Designing a nanobody against bacterial ribosomal protein bL21

The target is large ribosomal subunit protein bL21: MYAVVKTGGKQYRVEENQVLQVELMGDIGESISLTPLMLVDGSTVLAKPSELENVNVNAEIVDRGKSKKITGFTYKNKSNQRRRWGHRQNYNEIKITSISRNK

The starting nanobody, numbered sequentially like the target: QVQLQESGGGLVQAGGSLRLSCAASGSISRNDIMGWYRQAPGKEREFVAGILVSVLTEYADSVKGRFTISRDNAKNTVYLQMNSLKPEDTAVYYCAVQRGPPGPIPWDEEEYYDYWGQGTQVTVSS

A model of the two together, with the target as the first chain:
């Protein structure tokens, strides 16, 4: 079973107990809810808003850091010219604590 | 291994429509992303549309409202319905597949697509 969630303008495939890096959402130890876009459970797919009202994706903020992120590849940069521009962004690590239905 | 074969390209007048198809052979899961890219002469290949599990879709801004991606998982086939075509849509259109591990969904990041088709030419005349 996995869900697709949207946070920080990005979409993530998530499973219970997964840790993922996201844009800052709060303080370490804080519990958060993530907005589900889809739930996939075996052959069952929930994607309608009415179906997703009963889907809960909960997480806990477990860490905070700055990423080493290469923020741009133009067509020329894809010719193996590795140019680092951009900035390190603050991020949270979050742990998916539960994905549940009918709660 | 996955092999991808595009079809449905051709010449069409501006304002017209085309439907592209891409048949996949080999092992493809409904949890894999299928998408369309395009490359005009002298330009970078750019993302057009992507689909996951026949329902979750993403589009490039330049094609929203005009193009529709769809998928038939039983046939391992993805489609791109292109309406209200413009000369700027002229390009070689590529079908691509991204394996779907847990984590971020990089719809428009070409390097995350593992398999690519040969491309089909779409030409839109004014």
């Amino acid at each position: 079973m996995y869900a697709v969630v949207k946070t920080g303008g990005k979409q993530y495939r998530v499973e219970e107990n997964q840790v993922l890096q996201v844009e800052l959402m709060g303080d370490i130890g804080e519990s958060i809810s993530l907005t589900p876009l889809m739930l996939v459970d075996g052959s069952t797919v929930l994607a309608k808003p009415s179906e997703l009202e009963n889907v809960n994706v909960n997480a806990e903020i477990v860490d905070r850091g700055k990423s080493k992120k290469i923020t741009g590849f133009t067509y020329k940069n894809k010719s193996n010219q590795r140019r680092r521009w951009g900035h390190r962004q603050n991020y949270n690590e979050i742990k998916i604590t539960s994905i549940s239905r009918n709660k | 291994q996955v092999q991808l074969q595009e079809s449905g390209g051709g010449l069409v007048q501006a304002g017209g429509s085309l439907r592209l198809s891409c048949a996949a052979s080999g092992s493809i899961s409904r949890n894999d992303i299928m998408g369309w890219y395009r490359q005009a002469p002298g330009k970078e290949r750019e993302f057009v549309a992507g689909i996951l599990v026949s329902v979750l879709t993403e589009y490039a801004d330049s094609v929203k409202g005009r193009f529709t991606i769809s998928r038939d998982n039983a046939k391992n086939t993805v489609y791109l319905q292109m309406n209200s075509l413009k000369p700027e849509d002229t390009a070689v259109y590529y079908c691509a597949v991204q394996r779907g591990p847990p984590g971020p969904i990089p719809w428009d990041e070409e390097e995350y697509y593992d398999y690519w088709g040969q491309g089909t030419q779409v030409t839109v005349s004014s």

None of these binders has been made or tested, and every structure and outcome is a prediction.

Q: In the binder's CDR3, G100 and G103 both hydrogen-bond through their backbones to target R13. What do G100R and G103F do?

A: The mutant is predicted to bind worse, and the starting design remains the parent sequence. It cannot be placed reliably on the target, so contacts offer no explanation, though large side chains may be hard to fit where glycines were.

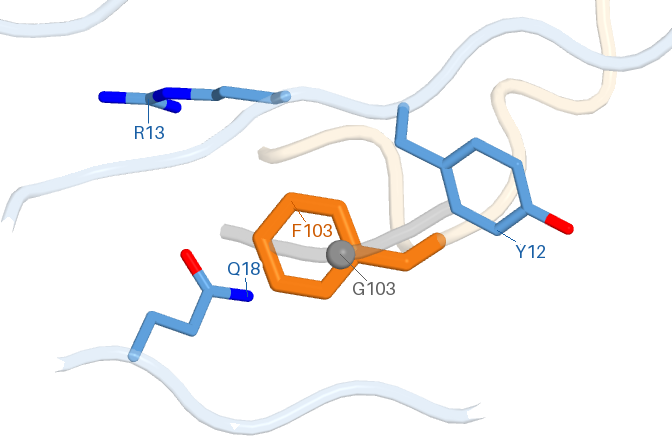
G103F near target Y12, R13 and Q18, with the old side chain gray, the new one orange and target residues blue. Each close-up shows one of several predicted models, with close polar atoms joined by dashes; the text counts only contacts that most of the models share.

Q: CDR3's P104 rests on target Y12, while P106 has no steady contact. How does P104L with P106Y fare?

A: The pair is expected to enhance affinity, and both changes enter the parent sequence. L104 packs against target K10 as well as Y12, and Y106 just grazes T74. Leucine's longer reach may help, as might freeing the loop from two prolines.

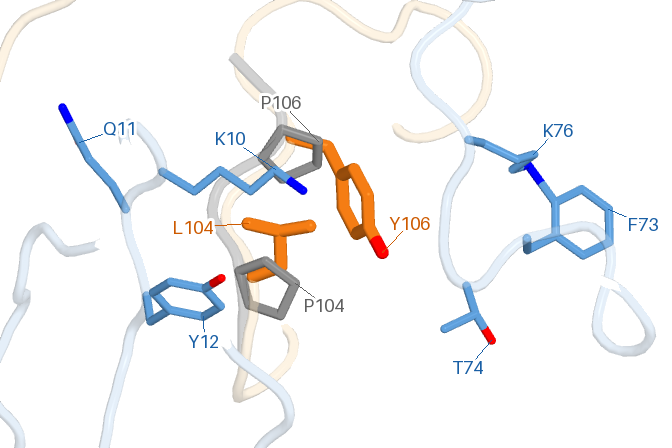
P104L and P106Y beside target K10, Y12 and T74.

Q: What if G103, with its backbone bond to target R13, and L104, lying on target K10 and Y12, are changed by G103L and L104N?

A: Binding is predicted to weaken sharply, so neither is kept. No dependable structure of the complex emerges. Leucine may crowd position 103, or polar asparagine may be a poor substitute for the hydrophobic packing at 104.

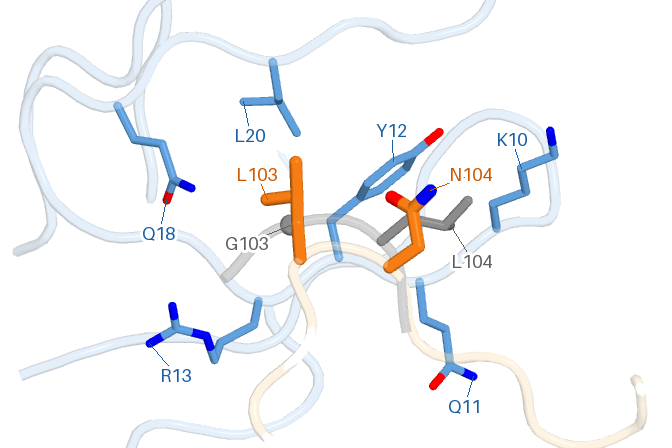
G103L and L104N near target K10, Y12, R13 and L20.

Q: In CDR1, N31 packs on and hydrogen-bonds to target Y2, and its backbone bonds to R13, as G103's does. What comes of N31D with G103T?

A: This mutant ranks better and becomes the parent sequence. T103 keeps the backbone bond, packs on target Y12 and L20, and hydrogen-bonds to Q18. D31 holds on to Y2, but binder positions 31 and 100 lose their bonds to R13, and binder L56 leaves target L37. Threonine, compact and carrying both a methyl and a hydroxyl, plausibly suits this partly polar pocket, although D31 may share the credit.

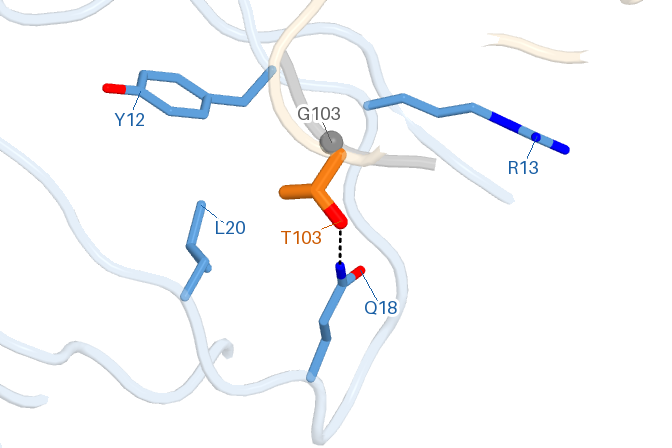
G103T among target Y12, R13, Q18 and L20.

Q: In CDR2, L52 touches target M38, and V55 touches M38 and A47. How do L52Y and V55I compare with the parent sequence?

A: They are computed to be unfavorable and are dropped. Y52 adds packing on target V4 and a hydrogen bond to R13, while I55 retains only A47. The binder shifts, losing D31's packing on target Y2 and T103's contacts with Y12 and Q18. The added bulk may gain local contacts at the expense of the other loops.

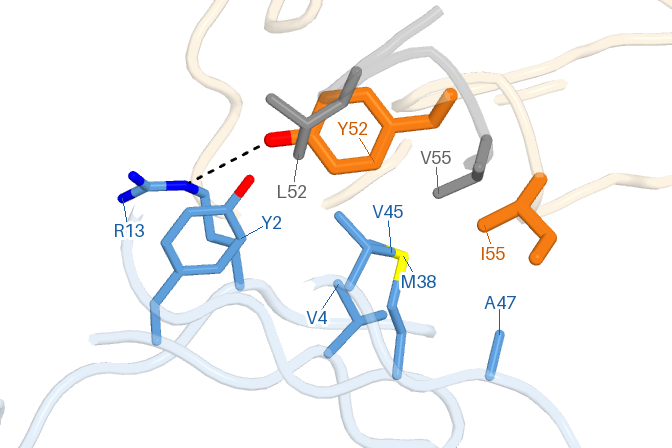
L52Y and V55I with target V4, R13, M38 and A47.

Q: CDR2's L56 sits on target V4 and M38, and CDR3's D108 has no regular partner. What is the effect of L56Y and D108S?

A: Predicted affinity falls steeply, and the parent sequence stands. Y56 keeps leucine's contacts, adds target L37 and Q11, and hydrogen-bonds to Q11, while S108 stays unengaged. These extra contacts do not explain the loss.

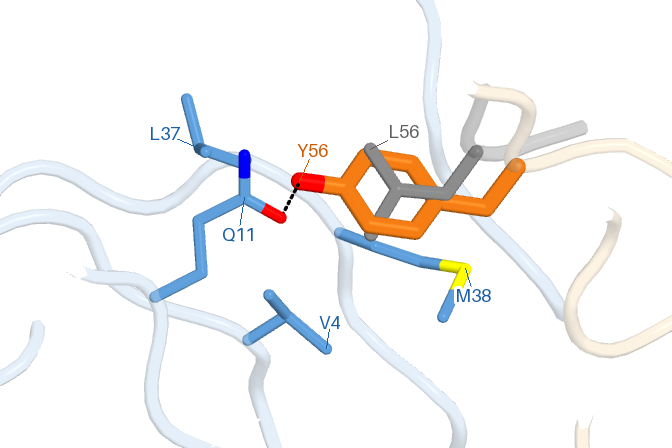
L56Y against target V4, Q11, L37 and M38.

Q: What about L56R at the same V4 and M38 patch of the target, together with E109T at a CDR3 position without steady contact?

A: This mutant ranks far worse and is set aside. R56 hydrogen-bonds to target Q11 and packs on L37 and M38 but loses V4, and T109 finds no partner. A charged side chain probably sits poorly on this hydrophobic surface.

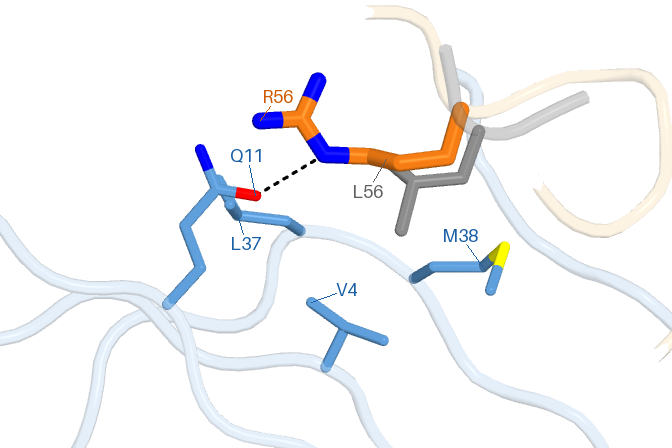
L56R with target V4, Q11, L37 and M38.

Q: Binder L104 covers target K10 and Y12, whereas Y106 has no lasting contact. What follows from L104V and Y106R?

A: Predicted binding is essentially unchanged, so the parent sequence stays. V104 keeps Y12 but not K10, and R106 remains free. The K10 contact appears dispensable.

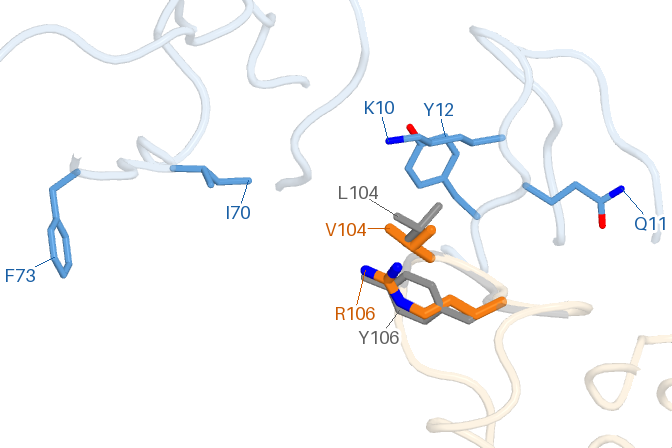
L104V and Y106R near target K10, Q11 and Y12.

Q: CDR2's V53 nestles against target M38, V40 and V45, and CDR3's W107 packs on and hydrogen-bonds to target Q11. How do V53I and W107S turn out?

A: Together they are expected to reduce affinity, and neither is retained. I53 keeps valine's partners, but S107 lets go of Q11, which binder Y106 now leans on. Losing tryptophan's broad ring and hydrogen bond is the likelier cause.

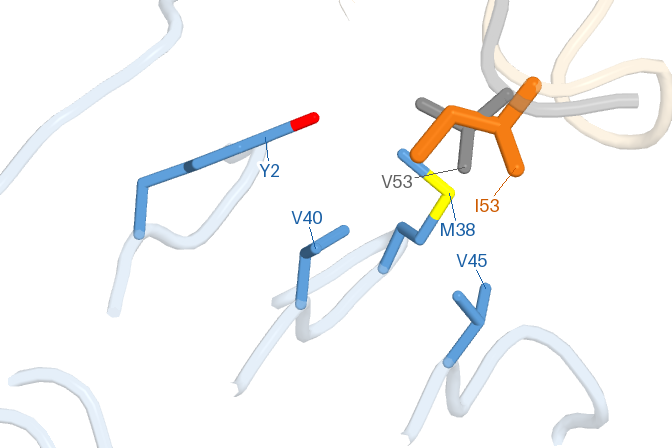
V53I against target M38, V40 and V45.

Q: CDR1's R30 hydrogen-bonds to the backbone of target G42. What happens when R30H is combined with V53L, on the target's M38, V40 and V45 patch?

A: The mutant is predicted to bind much worse and is discarded. H30 makes no steady contact, L53 loses V40, and the binder moves, undoing D31's packing on target Y2. Histidine may be too short to reach G42, and leucine may fit less snugly than a beta-branched residue.

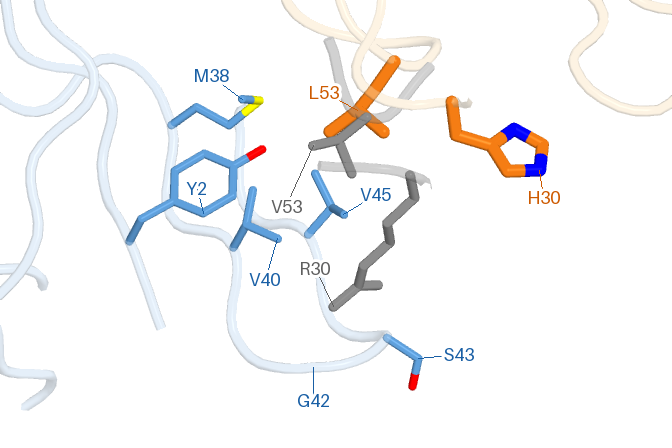
V53L and R30H near target M38, V40, G42 and V45.

Q: How does L56I, at the contact with target V4 and M38, do alongside E109D, which shortens an unengaged binder side chain?

A: It ranks worse, leaving the parent sequence in place. I56 trades target V4 for L37, binder I105 also loses V4, and D109 has no steady partner. Leucine's particular shape may help both loops close over V4.

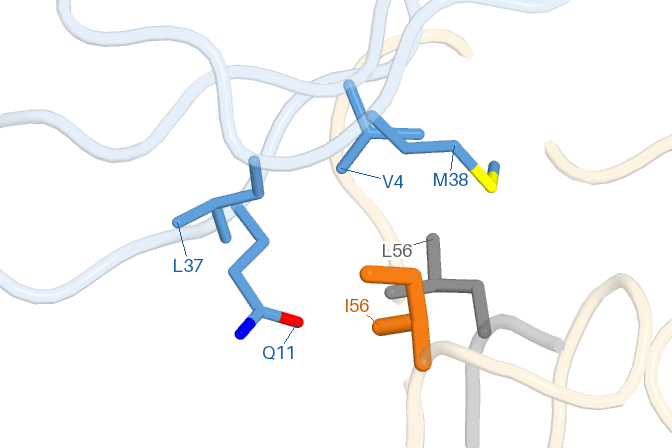
L56I beside target V4, L37 and M38.

Q: L104F puts a ring where leucine meets target K10 and Y12, and E110I alters a CDR3 residue with no stable contact. What is the result?

A: The combination is computed to be strongly unfavorable and is not adopted. F104 retains both partners, I110 gains none, and binder T103 slips off Y12. These small differences do not readily account for so large a drop.

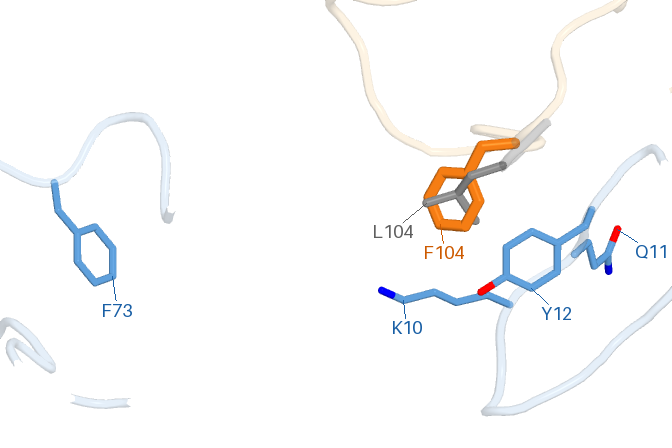
L104F next to target K10 and Y12.

Q: CDR3's P102 only brushes target R13. What does P102K do with L104H, again at the contact with target K10 and Y12?

A: The mutant ranks about level with the parent sequence, which is retained. K102 still brushes R13, and H104 packs on K10 and Y12. Binder D31 and T103 stop packing on target Y2 and Y12, respectively, so those contacts may not be critical.

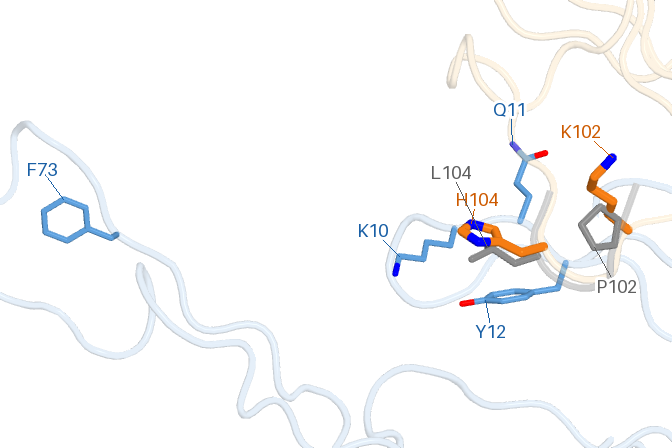
L104H and P102K near target K10, Q11 and Y12.

Q: Binder L52 rests on target M38, and Y106 has no steady partner. What if both become phenylalanine, as L52F and Y106F?

A: The changes are predicted to weaken binding and go no further. F52 adds target Y2 and V4, and F106 stays free. Binder L56 picks up target L37 and P102 packs on R13, but D31's packing on Y2 and T103's contacts with Y12 and Q18 disappear. The same losses accompanied Y52, suggesting that a ring here pulls T103 from its hydrogen bond.

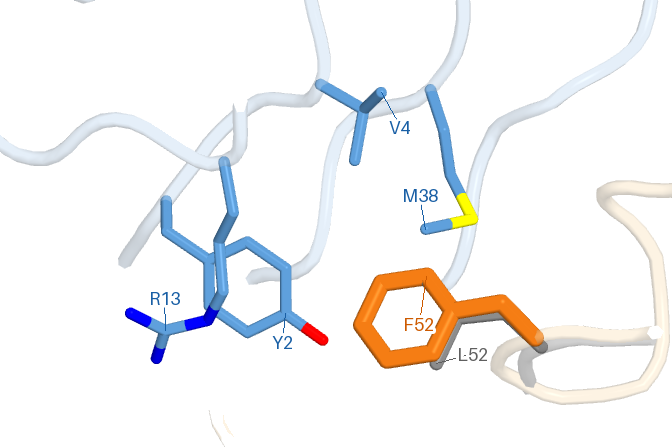
L52F among target Y2, V4, R13 and M38.

Q: L104A trims the side chain on target K10 and Y12, and E110M replaces an uninvolved binder glutamate. Where does this mutant land?

A: It is predicted to bind worse and is passed over. A104 touches only Y12, and M110 has no steady contact. Valine gave up K10 without apparent cost, so alanine may cover too little of Y12, or E110 may matter indirectly.

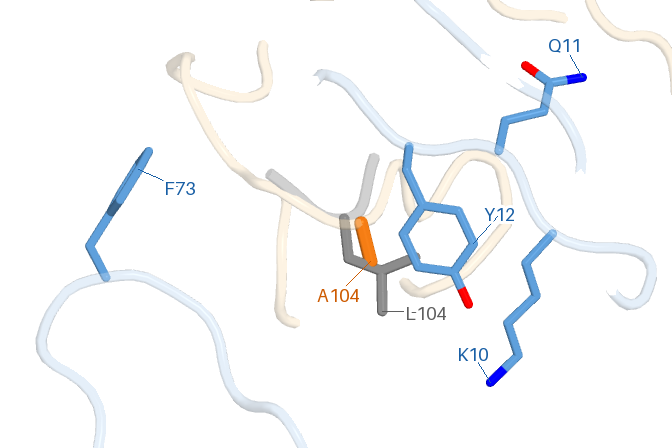
L104A near target K10 and Y12.

Q: CDR3's I105 packs on target V4 and Q11 and pairs its backbone with Q11's, while P102 skims target R13. What do P102V and I105R bring?

A: They are expected to reduce affinity greatly, and the parent sequence is unchanged. The binding geometry becomes too uncertain to read. Since lysine was tolerated at 102, the likelier culprit is a charge forced against hydrophobic V4.

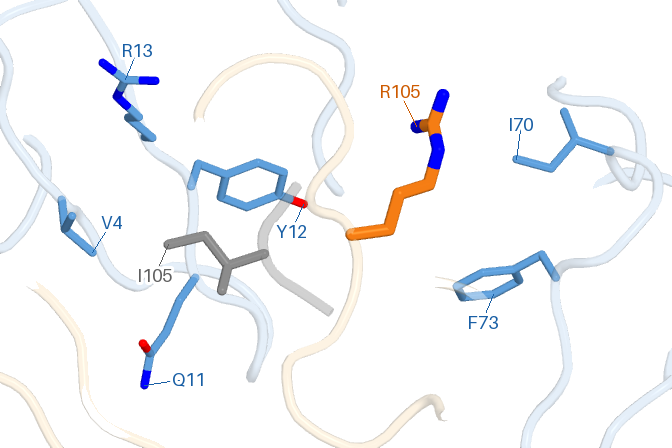
I105R laid onto the parent sequence's pose, near target V4, Q11 and Y12.

Q: What about L56W, on target V4 and M38, paired with Y106D at a binder position lacking steady contact?

A: This mutant ranks much worse and is not carried forward. W56 touches target V4, Q11, L37 and M38, while D106 remains unengaged. The contacts give no clear reason, though the result echoes Y56 and hints that large rings fit poorly here.

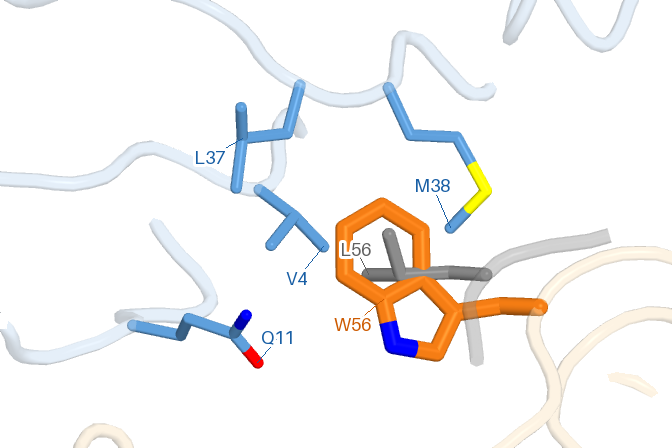
L56W over target V4, Q11, L37 and M38.

Q: In CDR3, G100 now only grazes target R13, and E109 has no regular partner. How do G100E and E109H perform?

A: They are predicted to strengthen binding, and both join the parent sequence. Neither new residue makes a steady contact, so the interface does not explain the gain. Loop shape or longer-range electrostatics could be involved.

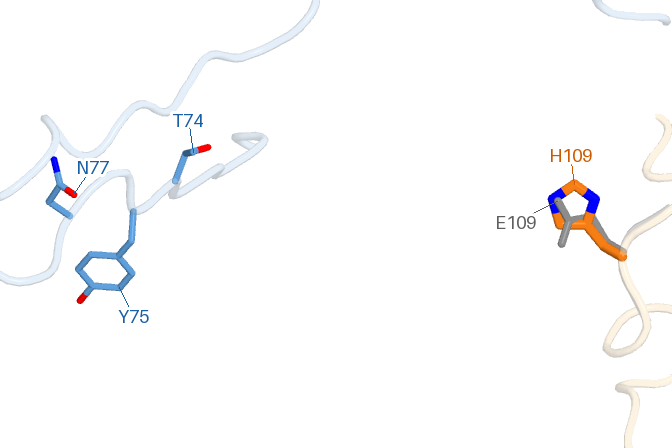
E109H in the vicinity of target T74, Y75 and N77.

The best design carries N31D, G100E, G103T, P104L, P106Y and E109H. It is predicted to bind far better than the start, with moderate confidence in the modelled interface.

Its sequence is: QVQLQESGGGLVQAGGSLRLSCAASGSISRDDIMGWYRQAPGKEREFVAGILVSVLTEYADSVKGRFTISRDNAKNTVYLQMNSLKPEDTAVYYCAVQREPPTLIYWDHEEYYDYWGQGTQVTVSS

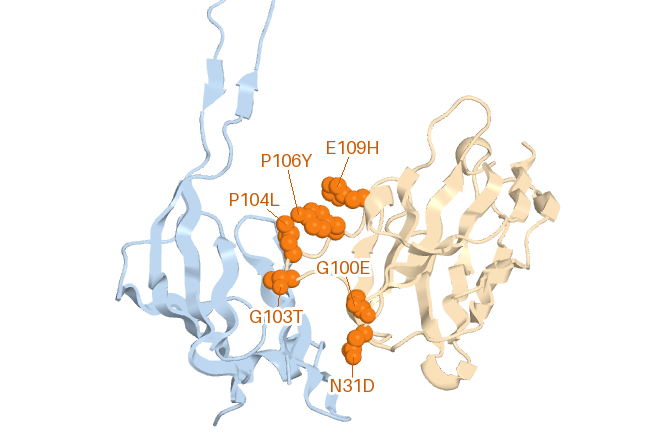
The final complex, with the target pale blue, the binder pale orange and side chains that differ from the start as orange spheres.

What does bL21 want from a binder? The predictions favor a CDR3 that lies along the target's K10 to R13 strand, with backbone bonds from binder positions 103 and 105. They favor a compact threonine at 103 to reach target Q18 and L20, a medium-sized side chain at 104 over Y12, isoleucine at 105 on V4, and tryptophan at 107 on Q11. In CDR2, the aliphatic set L52, V53, V55 and L56 suits the hydrophobic patch around target M38. In CDR1, R30 and D31 supply hydrogen bonds to target G42 and Y2.

Because changes came in pairs, individual effects remain inferences. Still, the predictions argue against aromatic rings at binder positions 52 and 56, bulky hydrophobes at 103, arginine at 56 or 105, and shortening R30 or W107. They also favor keeping L56 as it is, since even replacements that touched more of the target came with weaker predicted binding.